User: Which surface of the target does this minibinder cover? The target is a nuclear transport factor 2 family protein from a candidate division KSB1 bacterium.

Target: MRRIILFAIIAFMPPSAGPAQMRGQAPSESSPQEQEVHDAFSRFADAYVKADTAVLTSLLADDYVHTNADGGVLDKTRWLAFAQTRHEDLQSGKARIDTYRNDDLRIRVYGNTAVVTGRNTTIGVRDGKAWKMNLRFTNVWVKREGRWQRVAFHDSNAAPQ

Starting binder: MSEESLKGIELLKKKYPDYDGMPSNYFDIYVKINKNKDSDFTEEERELVLKFFDDNPHLLFQQ

Computed backbone of the complex, before any changes:
Amino acid sequence: MRRIILFAIIAFMPPSAGPAQMRGQAPSESSPQEQEVHDAFSRFADAYVKADTAVLTSLLADDYVHTNADGGVLDKTRWLAFAQTRHEDLQSGKARIDTYRNDDLRIRVYGNTAVVTGRNTTIGVRDGKAWKMNLRFTNVWVKREGRWQRVAFHDSNAAPQ
Amino acid sequence: MSEESLKGIELLKKKYPDYDGMPSNYFDIYVKINKNKDSDFTEEERELVLKFFDDNPHLLFQQ
């Protein structure tokens, strides 16, 4: 079973909003909260590829809403049922994921809420049939009791890159 | 998508009119009939539903 997780993060720093600072050299690292969201997103991506339902359960909010590209709307329980089916398929060899890549990743933090946007490419095989997805997504994360959890997801089909 | 695959989703809409008609909302039905025969479906009907999801494997890999 192969996993390929690729993503690029562009830290956005707005123009100066306070005391004058030298614009030619922003800090090379994300803000602490942006780094926390990036870490939570990365742990989710790794758990998704592994179909690690325990980690996925911990990273999803109890009030999670998932809107799929086909317009379906899933709560946490139903979304985790997909993950459990994927776990079984990966363990039996019925399926494999050959590519899982996030591109154009943007993280914006608004207090205890964060919006993560990007593009995903996933390529796999199930029952000998190859499939692929190219998606643009928006996810929303909320920090509650010191923890970032995904509260919403929405995607649409995107053209291949 | 094959004509046969479209019959599978139309059958699901008919049997479960309280679902909202979006393919991913029928996933729990798919899991049930995939793992064992269900009295709600004839064998021919079961094959149509399974083919719909087999032809649309992306529905099984929700992000």
């Amino acid at each position: 079973m192969r996993r390929i997780i690729l993503f690029a993060i562009i830290a956005f720093m707005p123009p100066s909003a306070g005391p004058a600072q030298m614009r030619g050299q922003a800090p090379s690292e994300s803000s602490p909260q942006e780094q926390e969201v990036h870490d939570a997103f990365s742990r989710f991506a790794d758990a998704y590829v592994k179909a690690d339902t325990a980690v996925l359960t911990s990273l999803l909010a109890d009030d999670y809403v998932h809107t799929n590209a086909d317009g379906g709307v899933l709560d946490k329980t139903r979304w985790l049922a997909f993950a459990q089916t994927r776990h079984e398929d990966l363990q039996s060899g019925k399926a494999r994921i050959d590519t899982y890549r996030n591109d154009d990743l943007r993280i914006r933090v608004y207090g205890n809420t964060a919006v993560v946007t990007g593009r995903n490419t996933t390529i796999g095989v199930r029952d000998g049939k190859a499939w692929k997805m190219n998606l643009r997504f928006t996810n929303v994360w909320v920090k509650r009791e010191g923890r970032w959890q995904r509260v919403a997801f929405h995607d649409s089909n995107a053209a291949p890159q | 998508m094959s004509e046969e695959s479209l019959k599978g989703i139309e059958l699901l809409k008919k049997k479960y009119p309280d679902y909202d008609g979006m393919p991913s909302n029928y996933f729990d039905i798919y899991v049930k009939i995939n793992k064992n025969k269900d009295s709600d479906f004839t064998e021919e009907e079961r094959e149509l539903v399974l083919k719909f999801f087999d032809d649309n494997p992306h529905l099984l890999f929700q992000q």

Reply: The 63-residue binder covers a surface formed by helices, strands and loops. Its second helix lies along the target's Asp70 to Glu88 stretch, its third sits by the target's Arg126 and Lys129, and its C-terminal tail reaches among the target's Tyr48, Phe82, Trp131 and Phe153. All structures and binding outcomes here are computed predictions, not assay measurements.

User: Does Q62P make binding stronger or weaker?

Reply: Stronger, by prediction, so this mutant becomes the parent, the design that new replacements are made in and compared with. In the binder's tail, Gln62 hydrogen-bonds to the target's Asn68 and rests against Phe82. Proline gives up Asn68, nestles among the target's His66, Leu74, Trp79 and Phe82, and forms a backbone hydrogen bond to Tyr48. Its rigid, nonpolar ring probably suits this largely aromatic hollow.

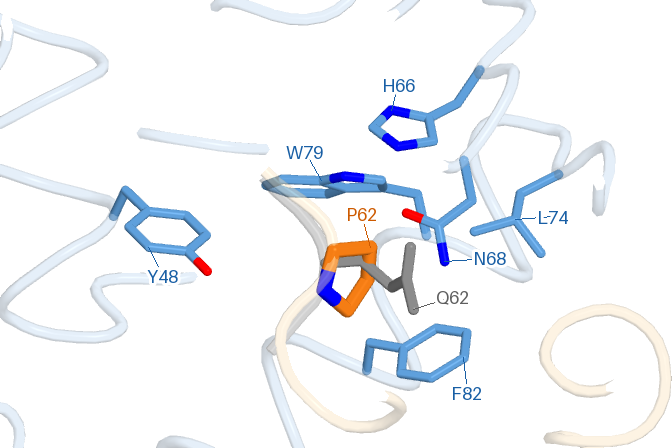
Q62P is shown with the old side chain in gray, the new one in orange, and target residues including Tyr48, Asn68, Trp79 and Phe82 in blue. Only one of the repeated predictions is pictured each time, with dashes for its possible hydrogen bonds; only those that persist from model to model count as bonds in the text.

User: Is binding lost with F27R+Y30L?

Reply: Yes, predicted binding declines sharply, and the parent stays. In the second helix, Phe27 lies against the target's Ala81, Phe82 and Thr85, whereas arginine keeps only Phe82. Leucine loses Tyr30's hydrogen bond to the target's Arg126 and finds no steady partner. The binder's Asn25 also slips off the target's Gly72. Either replacement could be responsible, or both.

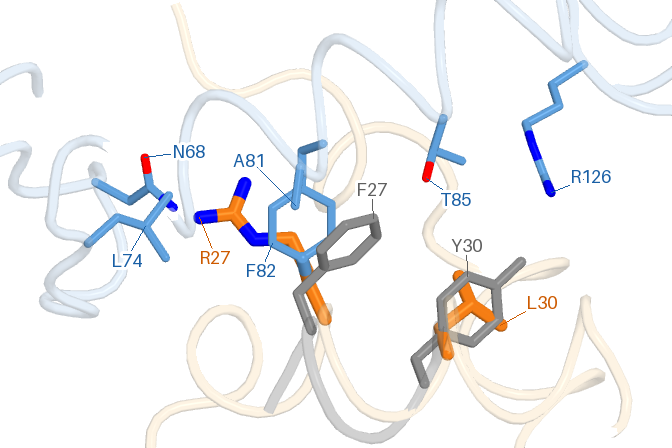
F27R+Y30L is shown with target residues including Ala81, Phe82, Thr85 and Arg126.

User: I need a binder at least as good as the parent. Does V31N+Q63F clear that bar?

Reply: No, it is predicted to fall far short and is dropped. Val31, in the second helix, only grazes the target's Thr85. The terminal Gln63 sits against the target's Tyr48, Leu135 and Phe153 and hydrogen-bonds to Tyr100, Thr122 and, through its backbone, Arg150. The mutant cannot be placed reliably on the target, so its contacts are unknown. Phenylalanine may be too bulky for that pocket, but its effect cannot be separated from that of V31N.

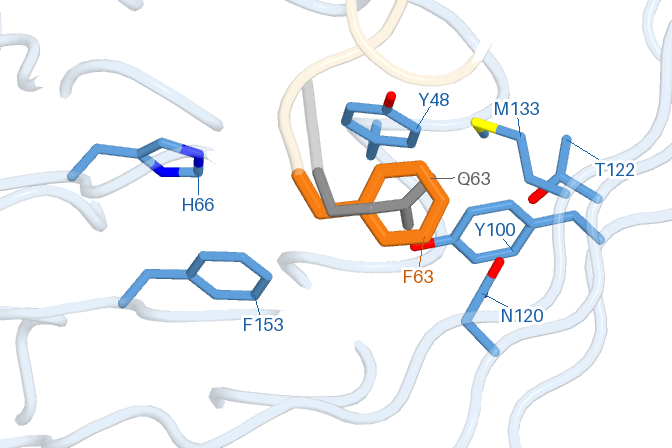
Q63F is shown with target residues including Tyr48, Tyr100, Thr122 and Phe153.

User: Pick the word for binding with N25L: stronger or weaker?

Reply: Weaker, as modelled, so Asn25 stays. This second-helix residue touches the target's Gly72 and hydrogen-bonds to the backbone of Val73. Leucine still meets Gly72, but its side chain cannot make the bond, which likely explains the decline.

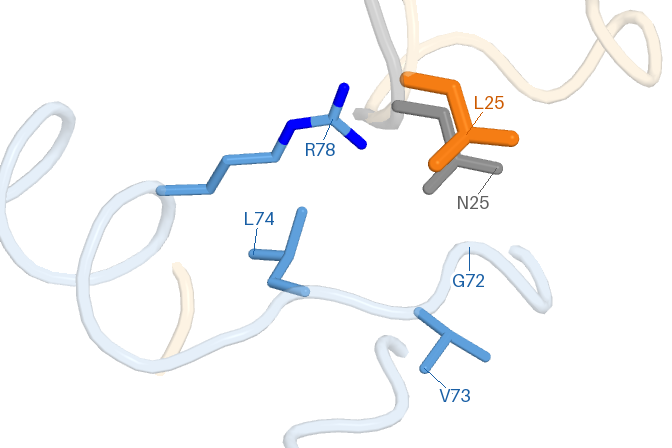
N25L is shown with the target's Gly72, Val73, Leu74 and Arg78.

User: Does M22Y+H58E cost any binding?

Reply: No, a gain is predicted, and both replacements join Q62P in the parent. Tyr22, in the loop before the second helix, covers the target's Gly71 and Gly72 as methionine does. Glu58, in the tail, keeps histidine's contact with the target's Met133. A flat ring may fit well over glycines, but the unchanged partners do not reveal which replacement helps.

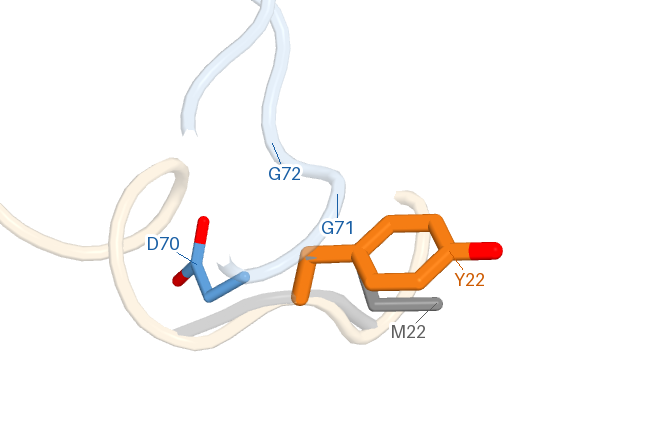
M22Y is shown with the target's Asp70, Gly71 and Gly72.

User: Is F61Y at least as good as this parent?

Reply: Yes, it matches it in predicted binding, though a tie leaves the parent unchanged. Either ring at this tail position lies against the target's Arg86, Ile97 and Trp131, with a backbone hydrogen bond to Tyr48. The added hydroxyl seems to be tolerated without contributing.

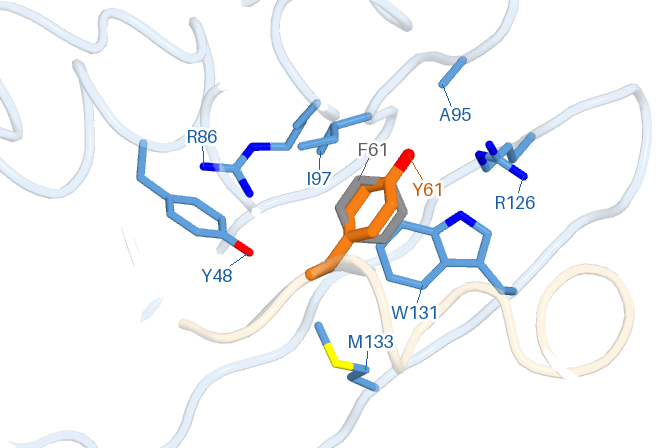
F61Y is shown with target residues including Tyr48, Arg86, Ile97 and Trp131.

User: Which describes binding with P23K, stronger or weaker?

Reply: Weaker, by prediction, so Pro23 remains. At the start of the second helix, proline just brushes the target's Asp70, while lysine makes a backbone hydrogen bond to it. The binder's Tyr22 gains contact with Asp70 and its Ser24 bonds to the target's Asn68, but its Leu59 and Phe61 lose the target's Asp70 and Ile97, respectively. This exchange does not clearly explain the result; proline may help by stiffening the start of the helix.

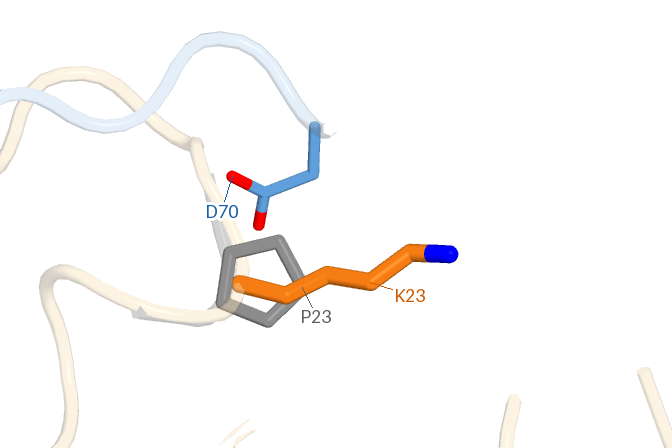
P23K is shown with the target's Asp70.

User: Is binding lost with D28E?

Reply: No, it is predicted to be preserved, and the parent stands. Asp28, in the second helix, forms a salt bridge with the target's Arg78, which the longer glutamate hardly contacts. That bridge apparently adds little.

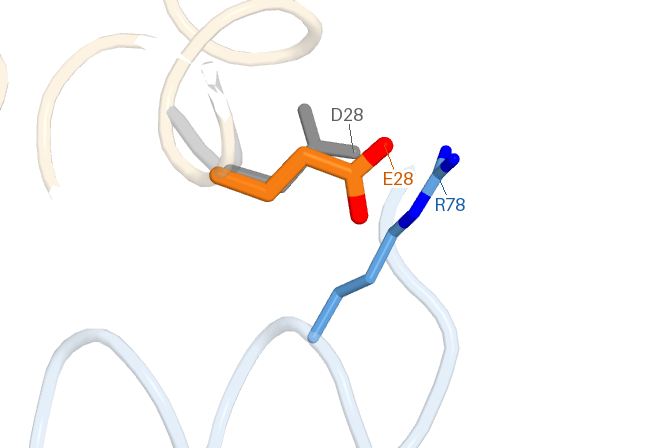
D28E is shown with the target's Arg78.

User: Does L60F clear the bar set by the parent?

Reply: Yes, it surpasses it in predicted binding and becomes the new parent. In the tail, Leu60 leans on the target's Arg126. Phenylalanine keeps that contact, reaches the target's Thr85 and adds a backbone hydrogen bond to Arg86, so the larger ring plausibly bridges the target's helix and strand better. Elsewhere, the binder's Tyr22 gains the target's Asp70 as its Leu59 loses it. The binder's Asn25 loses a backbone hydrogen bond to the target's Arg78, and its Pro62 parts from the target's His66.

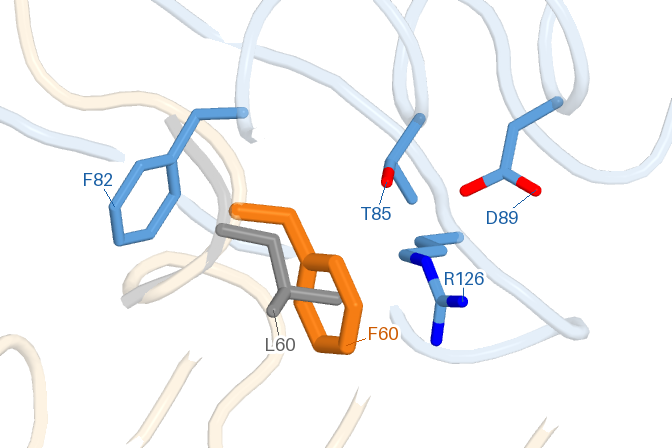
L60F is shown with the target's Phe82, Thr85, Asp89 and Arg126.

User: Stronger or weaker with Y22L?

Reply: Weaker, as computed, so Tyr22 is kept. Its ring spans the target's Asp70, Gly71 and Gly72, while leucine covers only the glycines. The binder's Lys51 also comes near the like-charged Lys129 of the target. Since methionine too lacks the Asp70 contact, a broad ring may cover this turn better than an aliphatic chain.

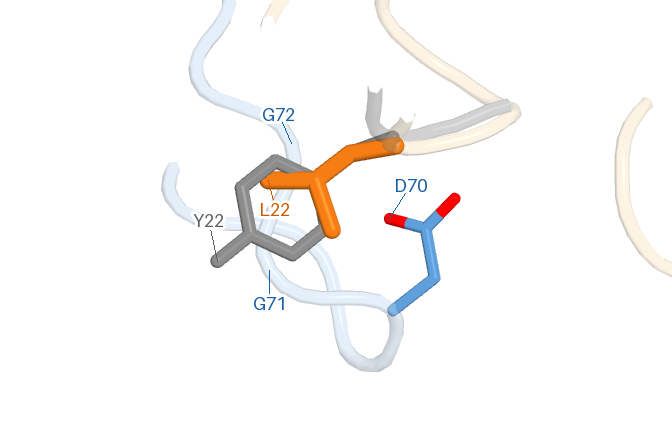
Y22L is shown with the target's Asp70, Gly71 and Gly72.

User: Does binding drop with L59I+F61Y?

Reply: No, modelled binding holds, and neither tail replacement is adopted. Leu59 skims the target's Asp70 and Phe82, and isoleucine skims only Phe82. Tyr61 keeps phenylalanine's partners and adds the target's Met133. The binder's Pro23 and Pro57 pick up the target's Asp70 and Lys129, respectively, and its Asn25 regains the backbone bond to the target's Arg78. Extra contacts need not improve a prediction.

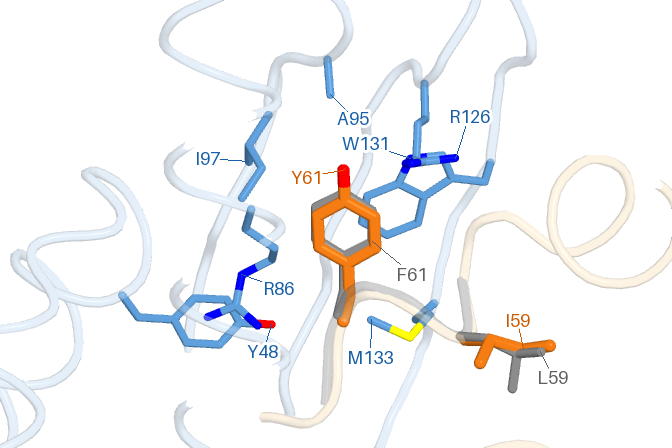
L59I+F61Y is shown with target residues including Arg86, Ile97, Trp131 and Met133.

User: Does K35E measure up to the parent?

Reply: Yes, it is predicted to match it, and Lys35 stays. This second-helix lysine forms a salt bridge with the target's Glu88, whereas glutamate has no lasting target contact. Even charge reversal is tolerated, perhaps because the side chain can turn toward water.

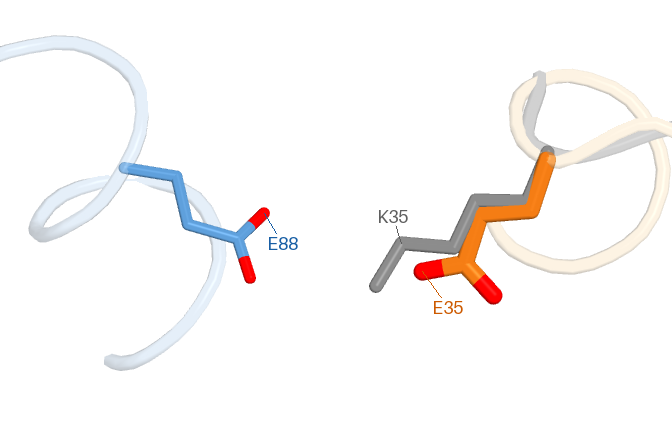
K35E is shown with the target's Glu88.

User: Is binding stronger or weaker with Q63M?

Reply: Neither; the predictions are about equal, so Gln63 remains. Methionine gives up hydrogen bonds to the target's Tyr48 and Tyr100, along with packing against Tyr48. It keeps the target's Leu135, Phe153 and the backbone bond to Arg150, and reaches Asn120 and Phe137. New packing by this flexible chain probably offsets the lost bonds.

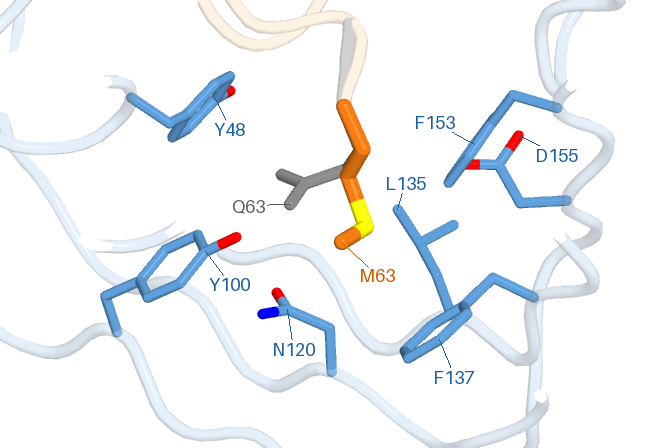
Q63M is shown with target residues including Tyr48, Tyr100, Leu135, Phe137 and Phe153.

User: Is binding lost with P62Q?

Reply: Yes, predicted binding declines steeply, and Pro62 is retained. Glutamine touches the target's Asn68 and Phe82 but lacks proline's contact with Trp79 and backbone bond to Tyr48. A new contact between the binder's Pro57 and the target's Arg126 does not make up for it. This reversal supports the idea that proline shapes the tail to fit.

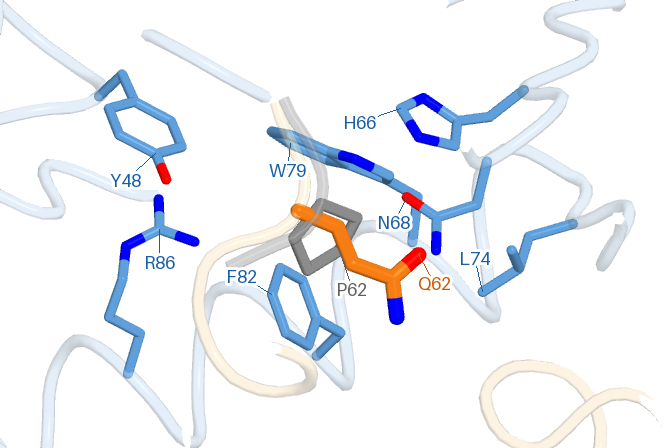
P62Q is shown with target residues including Tyr48, Asn68, Trp79 and Phe82.

User: I need at least the parent's binding. Does F27Y deliver it?

Reply: No, it is expected to fall short, so Phe27 stays. Phenylalanine rests on the target's Phe82 and Thr85. Tyrosine keeps both, adds Ala81 and hydrogen-bonds to Thr85, while the binder's Pro62 regains the target's His66. The contacts do not explain the decline, though partly burying a hydroxyl may carry a cost.

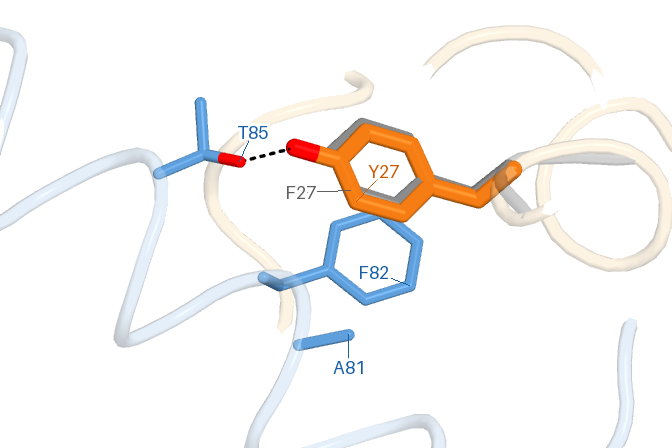
F27Y is shown with the target's Ala81, Phe82 and Thr85.

User: Pick the word for D28W: stronger or weaker?

Reply: Neither; computed binding is about equal, and the parent is unchanged. Tryptophan trades the salt bridge with the target's Arg78 for packing against the same residue. Aromatic rings often sit well on arginine, but no advantage appears here.

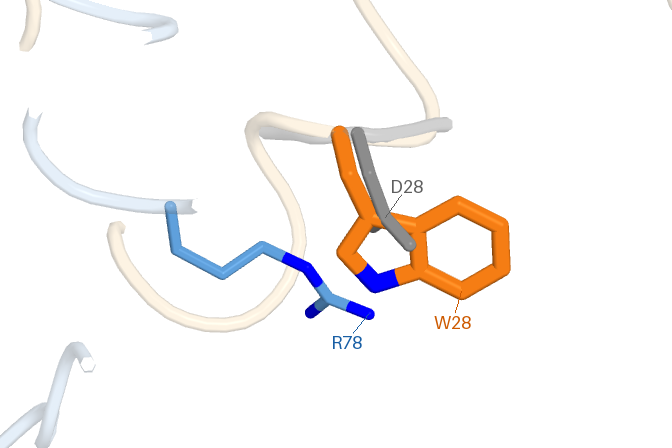
D28W is shown with the target's Arg78.

User: Does D28I give up any binding?

Reply: No, predicted binding is preserved, and Asp28 again stays. Isoleucine loses the salt bridge and only grazes the target's Arg78 and Ala81. With acidic, aromatic and branched side chains all faring alike, this position seems to bear little load.

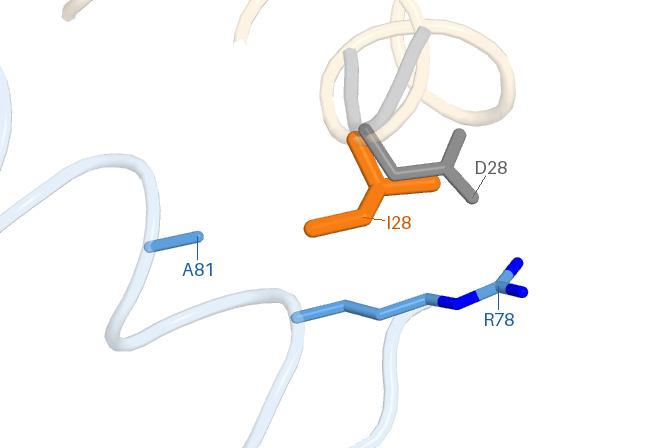
D28I is shown with the target's Arg78 and Ala81.

User: Does E58Q reach the parent's level?

Reply: Yes, it is a predicted match and is not carried forward. Glutamine lies against the target's Met133 just as glutamate does, suggesting that this tail position does not need a negative charge.

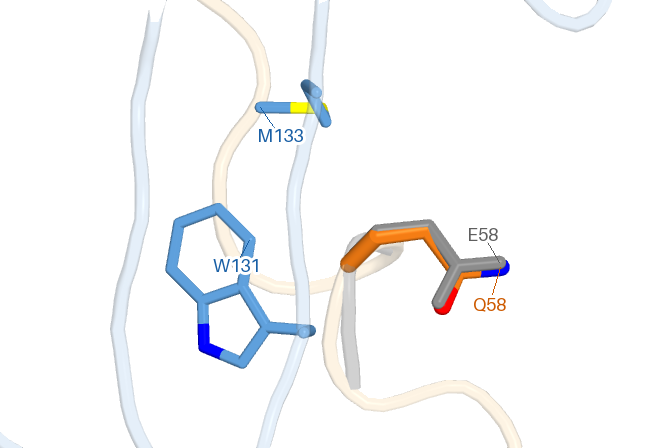
E58Q is shown with the target's Trp131 and Met133.

User: Which design comes out best overall?

Reply: The one carrying M22Y+H58E+L60F+Q62P. It is predicted to bind far better than the starting binder, and its interface is modelled with confidence.

Final binder: MSEESLKGIELLKKKYPDYDGYPSNYFDIYVKINKNKDSDFTEEERELVLKFFDDNPELFFPQ

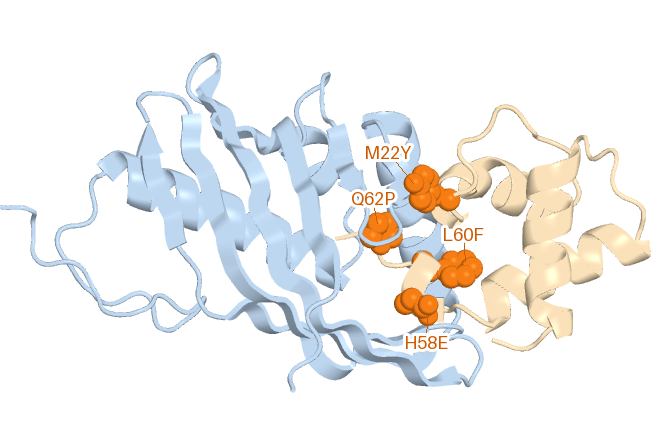
The whole final complex is shown with the target in pale blue, the binder in pale orange, and the side chains that differ from the start as orange spheres.

User: What does this target want from a binder?

Reply: The predictions favor a tail of rings fitted among the target's helices and strands: phenylalanine at binder position 60 between the target's Thr85 and Arg126, phenylalanine or tyrosine at 61 against Ile97 and Trp131, and especially proline at 62 against Trp79 and Phe82. The backbone at 61 and 62 hydrogen-bonds to the target's Tyr48. Position 63 accepts a flexible glutamine or methionine.

Around the binder's second helix, they favor Tyr22 over the target's glycine turn, Pro23 at the helix start, Asn25 bonding to the target's backbone, and Phe27 against the target's Phe82. The salt bridges from binder positions 28 and 35, and the charge at 58, appear dispensable.

They argue against glutamine at 62, leucine at 22 or 25, lysine at 23 and tyrosine at 27. F27R+Y30L and V31N+Q63F are also best avoided, though those large predicted losses can be assigned only to the pairs.